# Side-chain changes in a minibinder against vitamin K epoxide reductase

The target is vitamin K epoxide reductase from Cyanobacteriota, possibly just one domain of it.

Target sequence: MKSTTIIWSLAAVVTALGTVAYAQQQAPIPSGLTSNSLVSQGRNSQISTNSGAAETALAEHLKQRGAKMYGAYWCPYCTRQKELFGRQAFSQITYIECDPRGENGRPDLCRQANVDGFPTWEINGQQYKGMQTLNQLADISGYKGSRNFRSQ

Starting minibinder, 92 residues: QGFFSGARDYPRLLDLAAAGSEEAREQLRYLEEYYERYLDYRLAQVPEEEDEDFLEEIMAKFRRYNPNASEYHLERFREFVRRQIRRYRRRQ

Folding the sequences together gives this model.
């Protein structure tokens, strides 16, 4: 009943994009930062970037399409995904917290969706594993608006 | 990318830390703390009698992201994951 092999093929595409995330993760973490100072405590209150009009329009489109992002508050790739949208735009995203210790955690929904890594996007009934650029999300969701995004 | 992008970093950070890099030791510590939380998330959905199957699932994913990993890298990561499984079960 499971066509898990097809899903793994799509994960390979996500892996190619992980190279960008890897490079950003290798960007210097300032000396003296502790593990507790990573930007993974609390969801929306820790987004330090602002949204432009393009980010906001994309987020609204994703919401209208029923897109979901599964994540965990301690996950640095989830934090980076949120920062790509910015605080205002990400507030429009249907975000599902998978850790019961996170705000409004719904580990039951993450189990039902078989989420085994973060972030995971669900768009048009398909899962996309790992962080996605805003242009990738635009392509996946059929977004036709401005792509003048402030960061990538 | 979640778990799997961090998996590509682990062998390199092990080697650099062994060579004396303080920066690599700090980055390895951060990566291992991330994995501890990830494994806690996964283990909440795994019955204890399936811990060995779960360990092998995690190792298979690690090998897929690190096809050139040495036996040293594989054994260090396996020992790390096994230790986290034992810590999780003691807390239950």
């Amino acid at each position: 009943m499971k066509s898990t092999t097809i899903i793994w093929s799509l994960a390979a595409v996500v892996t190619a994009l992980g190279t960008v995330a890897y490079a950003q993760q290798q960007a210097p973490i300032p000396s003296g930062l502790t593990s507790n100072s990573l930007v993974s405590q609390g969801r929306n209150s820790q987004i330090s970037t602002n949204s432009g009009a393009a980010e906001t329009a994309l987020a609204e489109h994703l919401k209208q399409r029923g897109a979901k992002m599964y994540g965990a508050y301690w996950c640095p790739y989830c934090t980076r995904q949120k920062e790509l949208f910015g605080r205002q735009a990400f507030s429009q995203i249907t975000y599902i917290e998978c850790d019961p210790r996170g705000e409004n955690g719904r580990p039951d929904l993450c189990r039902q969706a078989n989420v085994d890594g973060f972030p995971t996007w669900e768009i048009n009934g398909q899962q996309y594993k790992g962080m996605q650029t805003l242009n990738q999300l635009a392509d996946i969701s059929g977004y036709k608006g401005s792509r003048n995004f402030r960061s990538q | 990318q979640g778990f799997f992008s961090g998996a590509r970093d682990y062998p390199r950070l092990l080697d650099l830390a062994a060579a004396g890099s303080e920066e690599a030791r700090e980055q390895l510590r951060y990566l291992e703390e991330y994995y501890e939380r990830y494994l806690d998330y996964r283990l909440a959905q795994v019955p204890e009698e399936e811990d060995e199957d779960f360990l092998e699932e995690i190792m298979a994913k690690f090998r897929r992201y690190n096809p050139n990993a040495s036996e040293y890298h594989l054994e260090r990561f396996r020992e790390f994951v096994r230790r986290q499984i034992r810590r999780y079960r003691r807390r239950q």

The site includes the target's Trp74, Cys75, Pro76 and Tyr77, its loop from Val115 to Phe118, and a stretch around its Ile29. The binder approaches mainly with its first two helices. All structures and effects on binding here are computed, so treat them as informed guesses rather than measurements. Each variant is built on, and compared with, the best design so far, called the parent.

## p.Gly6Tyr

With p.Gly6Tyr in place, predicted binding stays about the same. Binder Gly6, in helix 1, only grazes target Tyr77. Tyrosine rests against both Tyr77 and target Leu33, but the binder shifts and the added contact brings no net gain.

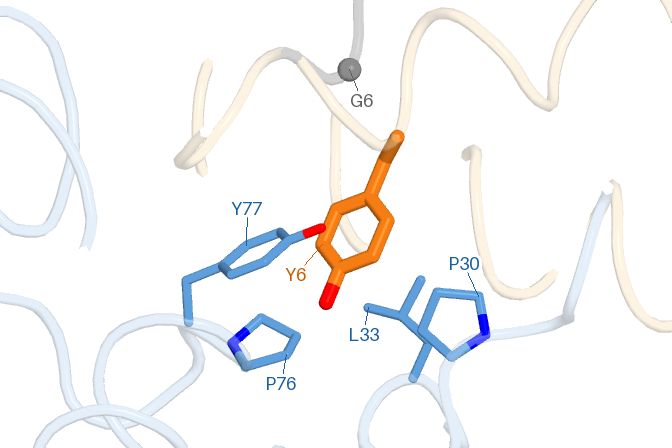
The p.Gly6Tyr change, old residue gray and new orange, with target Pro30, Leu33, Pro76 and Tyr77 in blue. Throughout, dashed lines are the polar contacts of just the one model drawn; the description keeps to bonds found in a majority of the models.

## p.Tyr34Phe

The p.Tyr34Phe change is expected to be neutral. Although the pose moves, either ring at this helix 2 position lies against target Trp74, Cys75 and Pro76, suggesting that the hydroxyl contributes little.

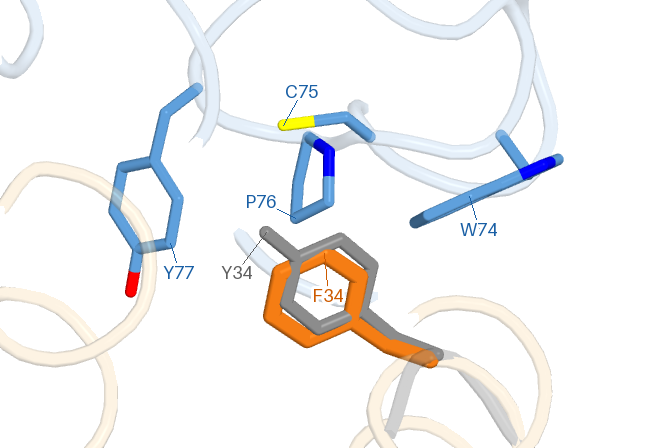
The p.Tyr34Phe change beside target Trp74, Cys75 and Pro76.

## p.Gly2Val/p.Arg37Ser

Prediction places p.Gly2Val/p.Arg37Ser below the parent. Binder Gly2, in a loop, skims target Tyr77, Phe118 and Gly130, while Arg37 in helix 2 leans on target Trp74. The variant cannot be placed reliably, so crowding by valine and lost reach with serine are only possibilities.

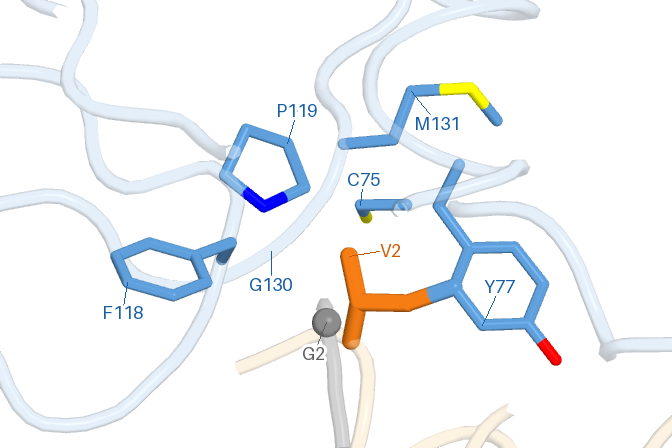
The p.Gly2Val change near target Tyr77, Phe118 and Gly130.

## p.Tyr41Trp/p.Gln45Phe

The modeled complex suggests that p.Tyr41Trp/p.Gln45Phe leaves binding much as it was. In helix 2, tryptophan keeps tyrosine's contacts with target Cys98 and Phe118, adds Trp74 and Asp116, and hydrogen-bonds to the backbone of Cys98 instead of Val115. Phenylalanine keeps glutamine's contact with target Arg111 and adds Pro107. The pose shifts and binder Arg42 leaves target Asp116, so gains and losses may cancel.

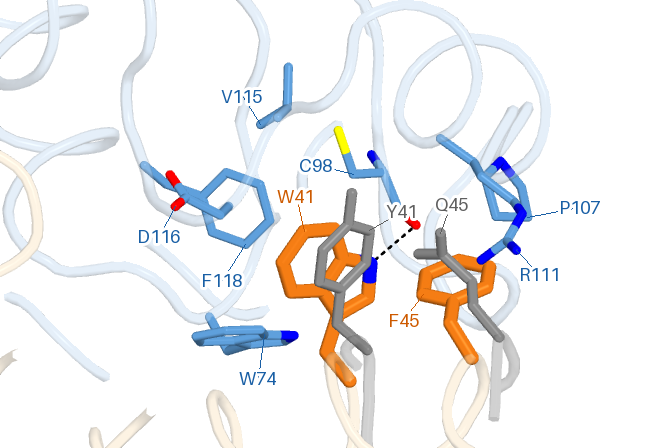
The p.Tyr41Trp/p.Gln45Phe changes with target Trp74, Cys98, Pro107, Arg111 and Phe118.

## p.Asp9Tyr/p.Tyr34Leu

Together, p.Asp9Tyr/p.Tyr34Leu seem to help predicted binding greatly, and this variant becomes the parent. Binder Asp9 in helix 1 has no stable partner, whereas tyrosine reaches target Ile29, Pro30 and Leu33, a nonpolar patch suited to a ring. Binder Leu34 retains only target Pro76.

As the pose adjusts, binder Arg12 hydrogen-bonds to the backbone of target Ala27, and binder Tyr38 leaves target Trp74. Covering the patch is an attractive explanation, but neither change is tested alone.

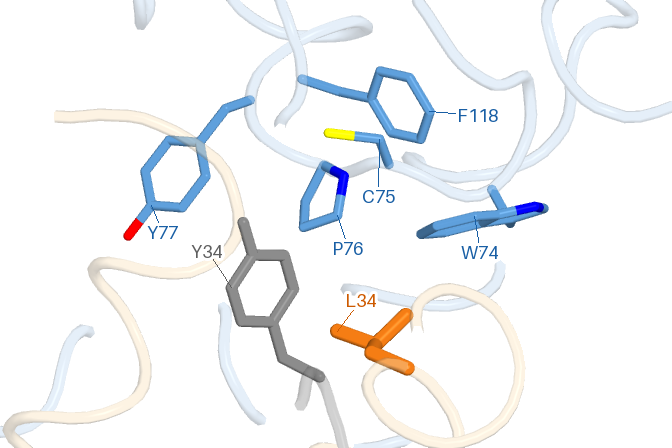
The p.Tyr34Leu change beside target Trp74, Cys75 and Pro76.

## p.Arg37Ile/p.Tyr41Ile

The p.Arg37Ile/p.Tyr41Ile variant is predicted to associate far less readily than the parent. Binder Arg37 normally meets target Trp74, and binder Tyr41 sits against target Cys98, Cys110 and Phe118 while hydrogen-bonding to the Val115 backbone. No dependable pose emerges with the isoleucines, which probably lack the reach and cannot make side-chain hydrogen bonds.

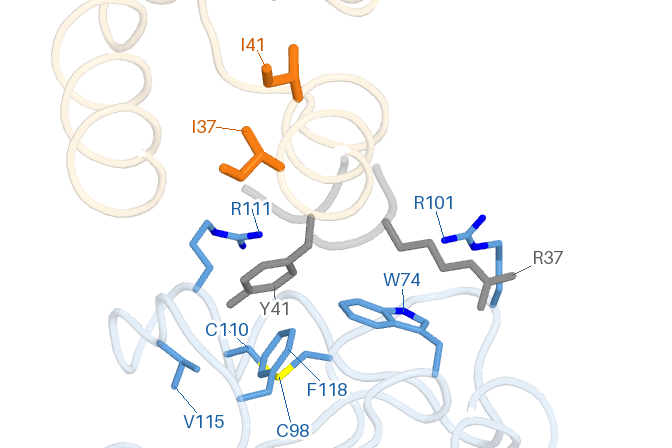
The p.Arg37Ile/p.Tyr41Ile changes overlaid on the parent's pose, with target Trp74, Cys98, Val115 and Phe118.

## p.Leu34Ile

With p.Leu34Ile, the binder is expected to hold the target about equally well. Isoleucine keeps target Pro76 and adds Trp74, which binder Tyr38 also regains, while binder Tyr30 loses target Ser35. Either aliphatic shape appears acceptable, and leucine stays.

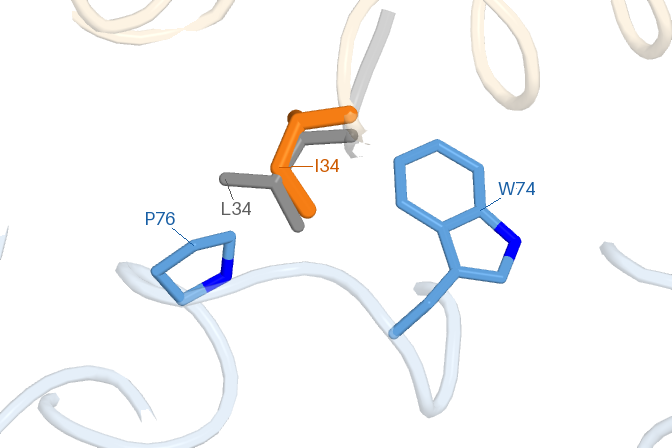
The p.Leu34Ile change with target Trp74 and Pro76.

## p.Gln27Val/p.Arg37Leu

The p.Gln27Val/p.Arg37Leu pair is predicted to be strongly detrimental. In the parent's helix 2, Gln27 brushes target Ile29, Leu33 and Thr34, and Arg37 lies on target Trp74. The variant's placement is uncertain. Arginine's long, cationic side chain may suit that indole, but every replacement so far comes with a second change.

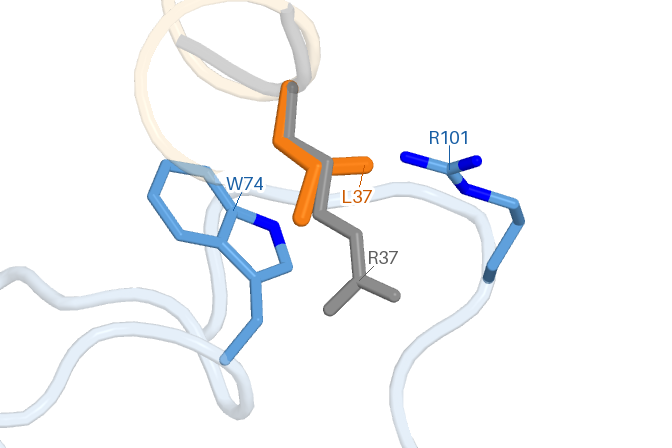
The p.Arg37Leu change overlaid on the parent's pose, with target Trp74 and Arg101.

## p.Gly6Thr

Computation ranks p.Gly6Thr far above the parent, and it is carried forward. Threonine, like glycine, hardly reaches target Tyr77, so its own contacts do not explain the gain. Elsewhere, binder Gln1 gains target Tyr77 and a backbone hydrogen bond with target Met131, and binder Leu34 picks up target Trp74. Binder Tyr30 loses target Ser35, while target Asp116 loses its packing with binder Tyr38 and its salt bridge with binder Lys61. Replacing flexible glycine might steady helix 1, although tyrosine brings no such benefit in the starting design.

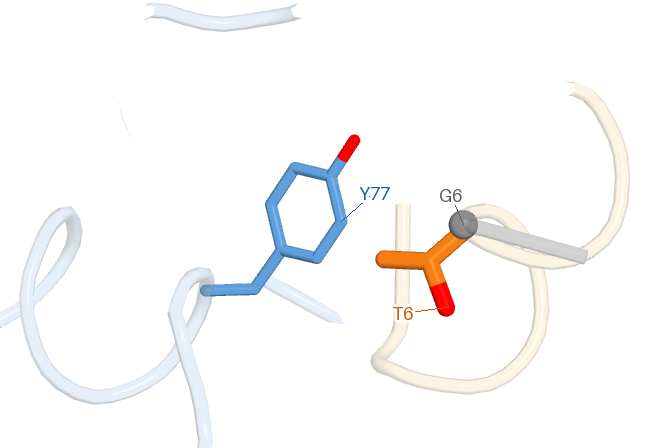
The p.Gly6Thr change beside target Tyr77.

## p.Leu34Ile alongside binder Thr6

Modeling suggests that p.Leu34Ile neither tightens nor loosens binding in this parent. The pose moves, but both isomers contact target Trp74 and Pro76, apparently doing the same job. Leucine is retained.

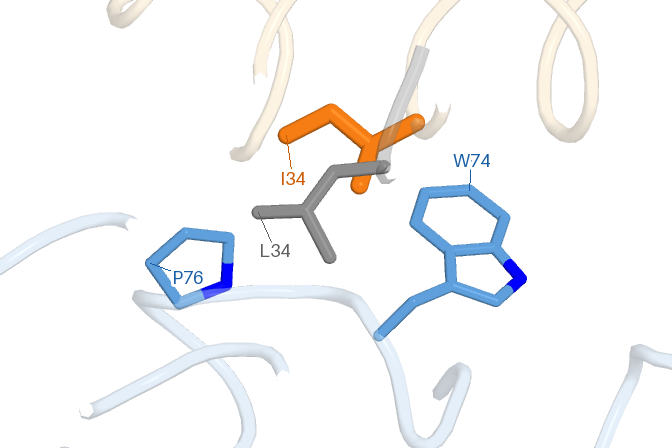
The p.Leu34Ile change next to target Trp74 and Pro76.

## p.Pro11Tyr/p.Tyr30Gln

The p.Pro11Tyr/p.Tyr30Gln pair seems to hurt predicted binding badly. Position 11 in helix 1 has no lasting target contact either way. In helix 2, Tyr30 nestles against target Leu33 and Leu38, whereas glutamine merely skims Thr34, Ser35 and Leu38.

Binder Phe3 also loses target Cys75 and Pro76, and binder Tyr41 stops packing against target Val115, although binder Tyr38 and Lys61 recover their Asp116 contacts on the target. Lost nonpolar packing is a plausible cause, but replacing proline could also alter helix 1.

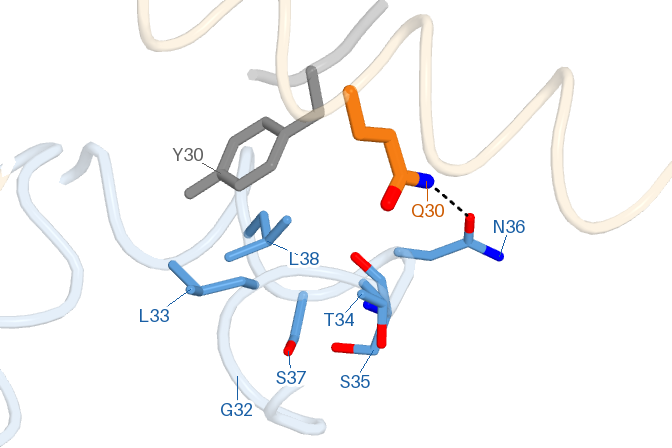
The p.Tyr30Gln change with target Leu33, Thr34, Ser35 and Leu38.

## p.Tyr41Arg

The p.Tyr41Arg variant is expected to associate much less readily. Binder Tyr41 fits among target Cys98, Cys110, Val115 and Phe118 and hydrogen-bonds to the Val115 backbone. Arginine yields no trustworthy complex, probably because a flexible, charged side chain suits this largely nonpolar pocket poorly.

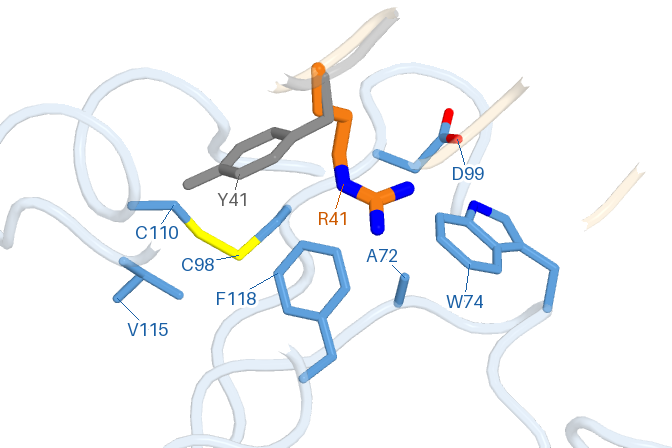
The p.Tyr41Arg change overlaid on the parent's pose, with target Cys98, Cys110, Val115 and Phe118.

## p.Tyr9Phe

With p.Tyr9Phe in place, computed binding is about the same. Phenylalanine keeps target Pro30 and Leu33 but gives up Pro28 and Ile29. The hydroxyl looks dispensable, though the parent keeps tyrosine.

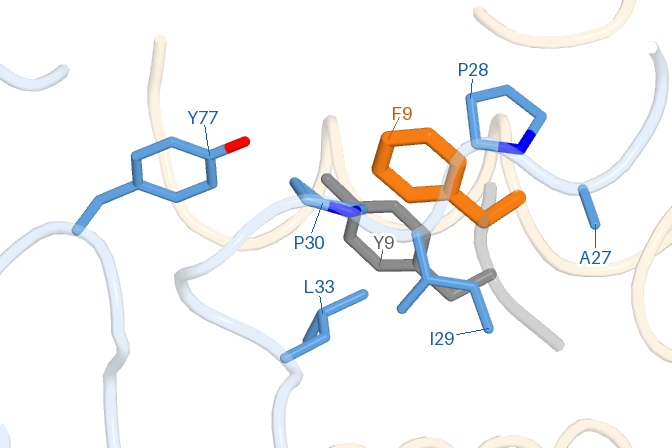
The p.Tyr9Phe change with target Pro28, Ile29, Pro30 and Leu33.

## p.Arg12Val

Relative to the parent, p.Arg12Val is predicted to be neutral. Arginine at this helix 1 position only brushes target Ala27 and Ile29, and valine is similarly marginal beside target Gln25. Binder Tyr30 gains target Val39 without evident benefit.

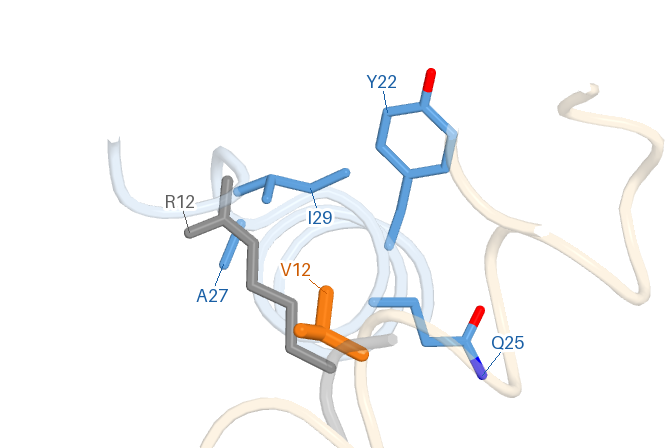
The p.Arg12Val change near target Gln25, Ala27 and Ile29.

## p.Phe3Val/p.Tyr38Arg

Prediction puts p.Phe3Val/p.Tyr38Arg far below the parent. Binder Phe3 in helix 1 covers target Trp74, Cys75 and Pro76 and shares a backbone hydrogen bond with target Phe118. Binder Tyr38 in helix 2 meets target Trp74 and hydrogen-bonds to the Asp116 backbone. The variant has no reliable placement, perhaps because it removes both rings from around Trp74; their separate effects are unknown.

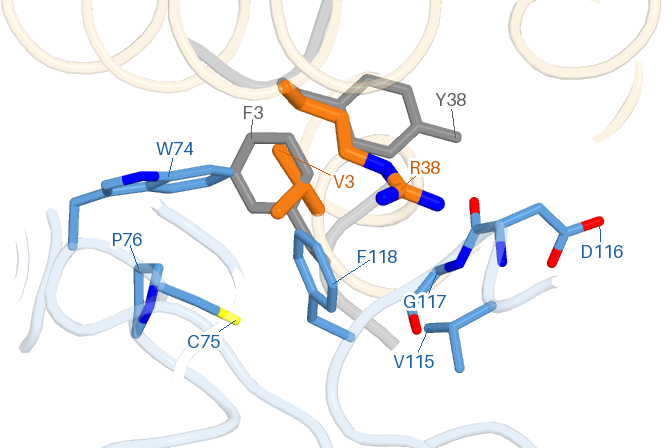
The p.Phe3Val/p.Tyr38Arg changes overlaid on the parent's pose, with target Trp74, Pro76, Asp116 and Phe118.

## p.Phe3Tyr

The modeled complex suggests that p.Phe3Tyr greatly loosens binding. The contacts do not show why: tyrosine keeps target Trp74, Cys75, Pro76 and the backbone bond with Phe118, and binder Lys61 even regains its salt bridge to target Asp116. Burying a hydroxyl without a partner is one possible cost.

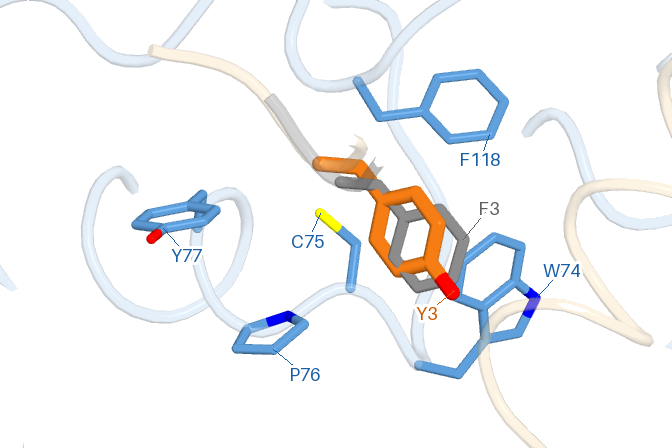
The p.Phe3Tyr change with target Trp74, Cys75, Pro76 and Phe118.

## p.Thr6Leu/p.Glu23Pro

The p.Thr6Leu/p.Glu23Pro pair seems to help predicted binding, and both changes are kept. Where threonine only grazes target Tyr77, leucine settles against Pro76 and Tyr77, plausibly thanks to its longer nonpolar side chain. Position 23 in helix 2 goes from no consistent contact to a light touch on target Gln24 and Ala27.

Binder Gln27 and Tyr30 gain hydrogen bonds to the backbones of target Ile29 and Leu33, respectively, while binder Phe3 loses target Pro76 and binder Tyr9 loses target Leu33. Either change, or both, could be responsible.

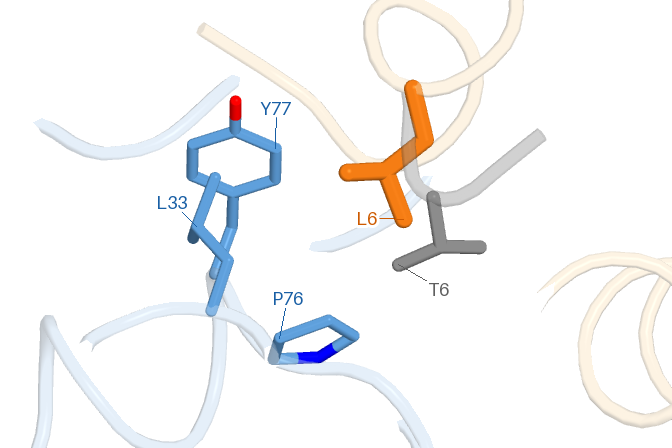
The p.Thr6Leu change with target Leu33, Pro76 and Tyr77.

## p.Arg12Thr

The p.Arg12Thr variant is predicted to associate about as readily as the parent. Binder Arg12 now hydrogen-bonds to target Tyr22 and Gln26 and lies against Gln26 and Pro28; threonine keeps only Pro28. Those hydrogen bonds may be worth little because water competes for them. Arginine stays.

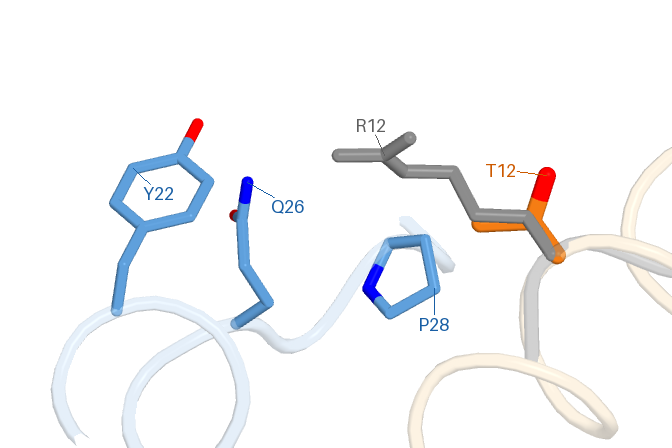
The p.Arg12Thr change with target Tyr22, Gln26 and Pro28.

## What this target wants from a binder

The best design carries p.Gly6Leu/p.Asp9Tyr/p.Glu23Pro/p.Tyr34Leu. It is predicted to bind far better than the start, with a confidently modeled interface.

Final sequence: QGFFSLARYYPRLLDLAAAGSEPAREQLRYLEELYERYLDYRLAQVPEEEDEDFLEEIMAKFRRYNPNASEYHLERFREFVRRQIRRYRRRQ

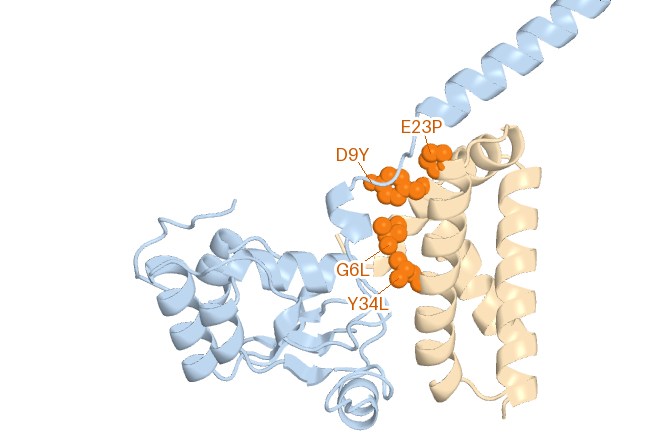
The final complex, target pale blue and binder pale orange, with side chains that differ from the start as orange spheres.

The predictions most clearly favor two binder aromatics: phenylalanine at position 3, against target Trp74 and Cys75, and a large ring that can donate a hydrogen bond at position 41, near target Cys98 and Phe118. Tyrosine serves at 41, and tryptophan is tolerated in a paired change.

They also favor an aromatic at binder position 9, near target Pro30, and threonine or leucine over glycine at position 6, with leucine ahead when accompanied by Pro23. Binder position 34 accepts several hydrophobic shapes against target Pro76, and position 12 is forgiving even when it makes hydrogen bonds.

The predictions argue against tyrosine at binder position 3 and arginine at 41. They also favor keeping binder Tyr30 near target Leu33, and binder Arg37 and Tyr38 against target Trp74, though that evidence comes entirely from paired changes.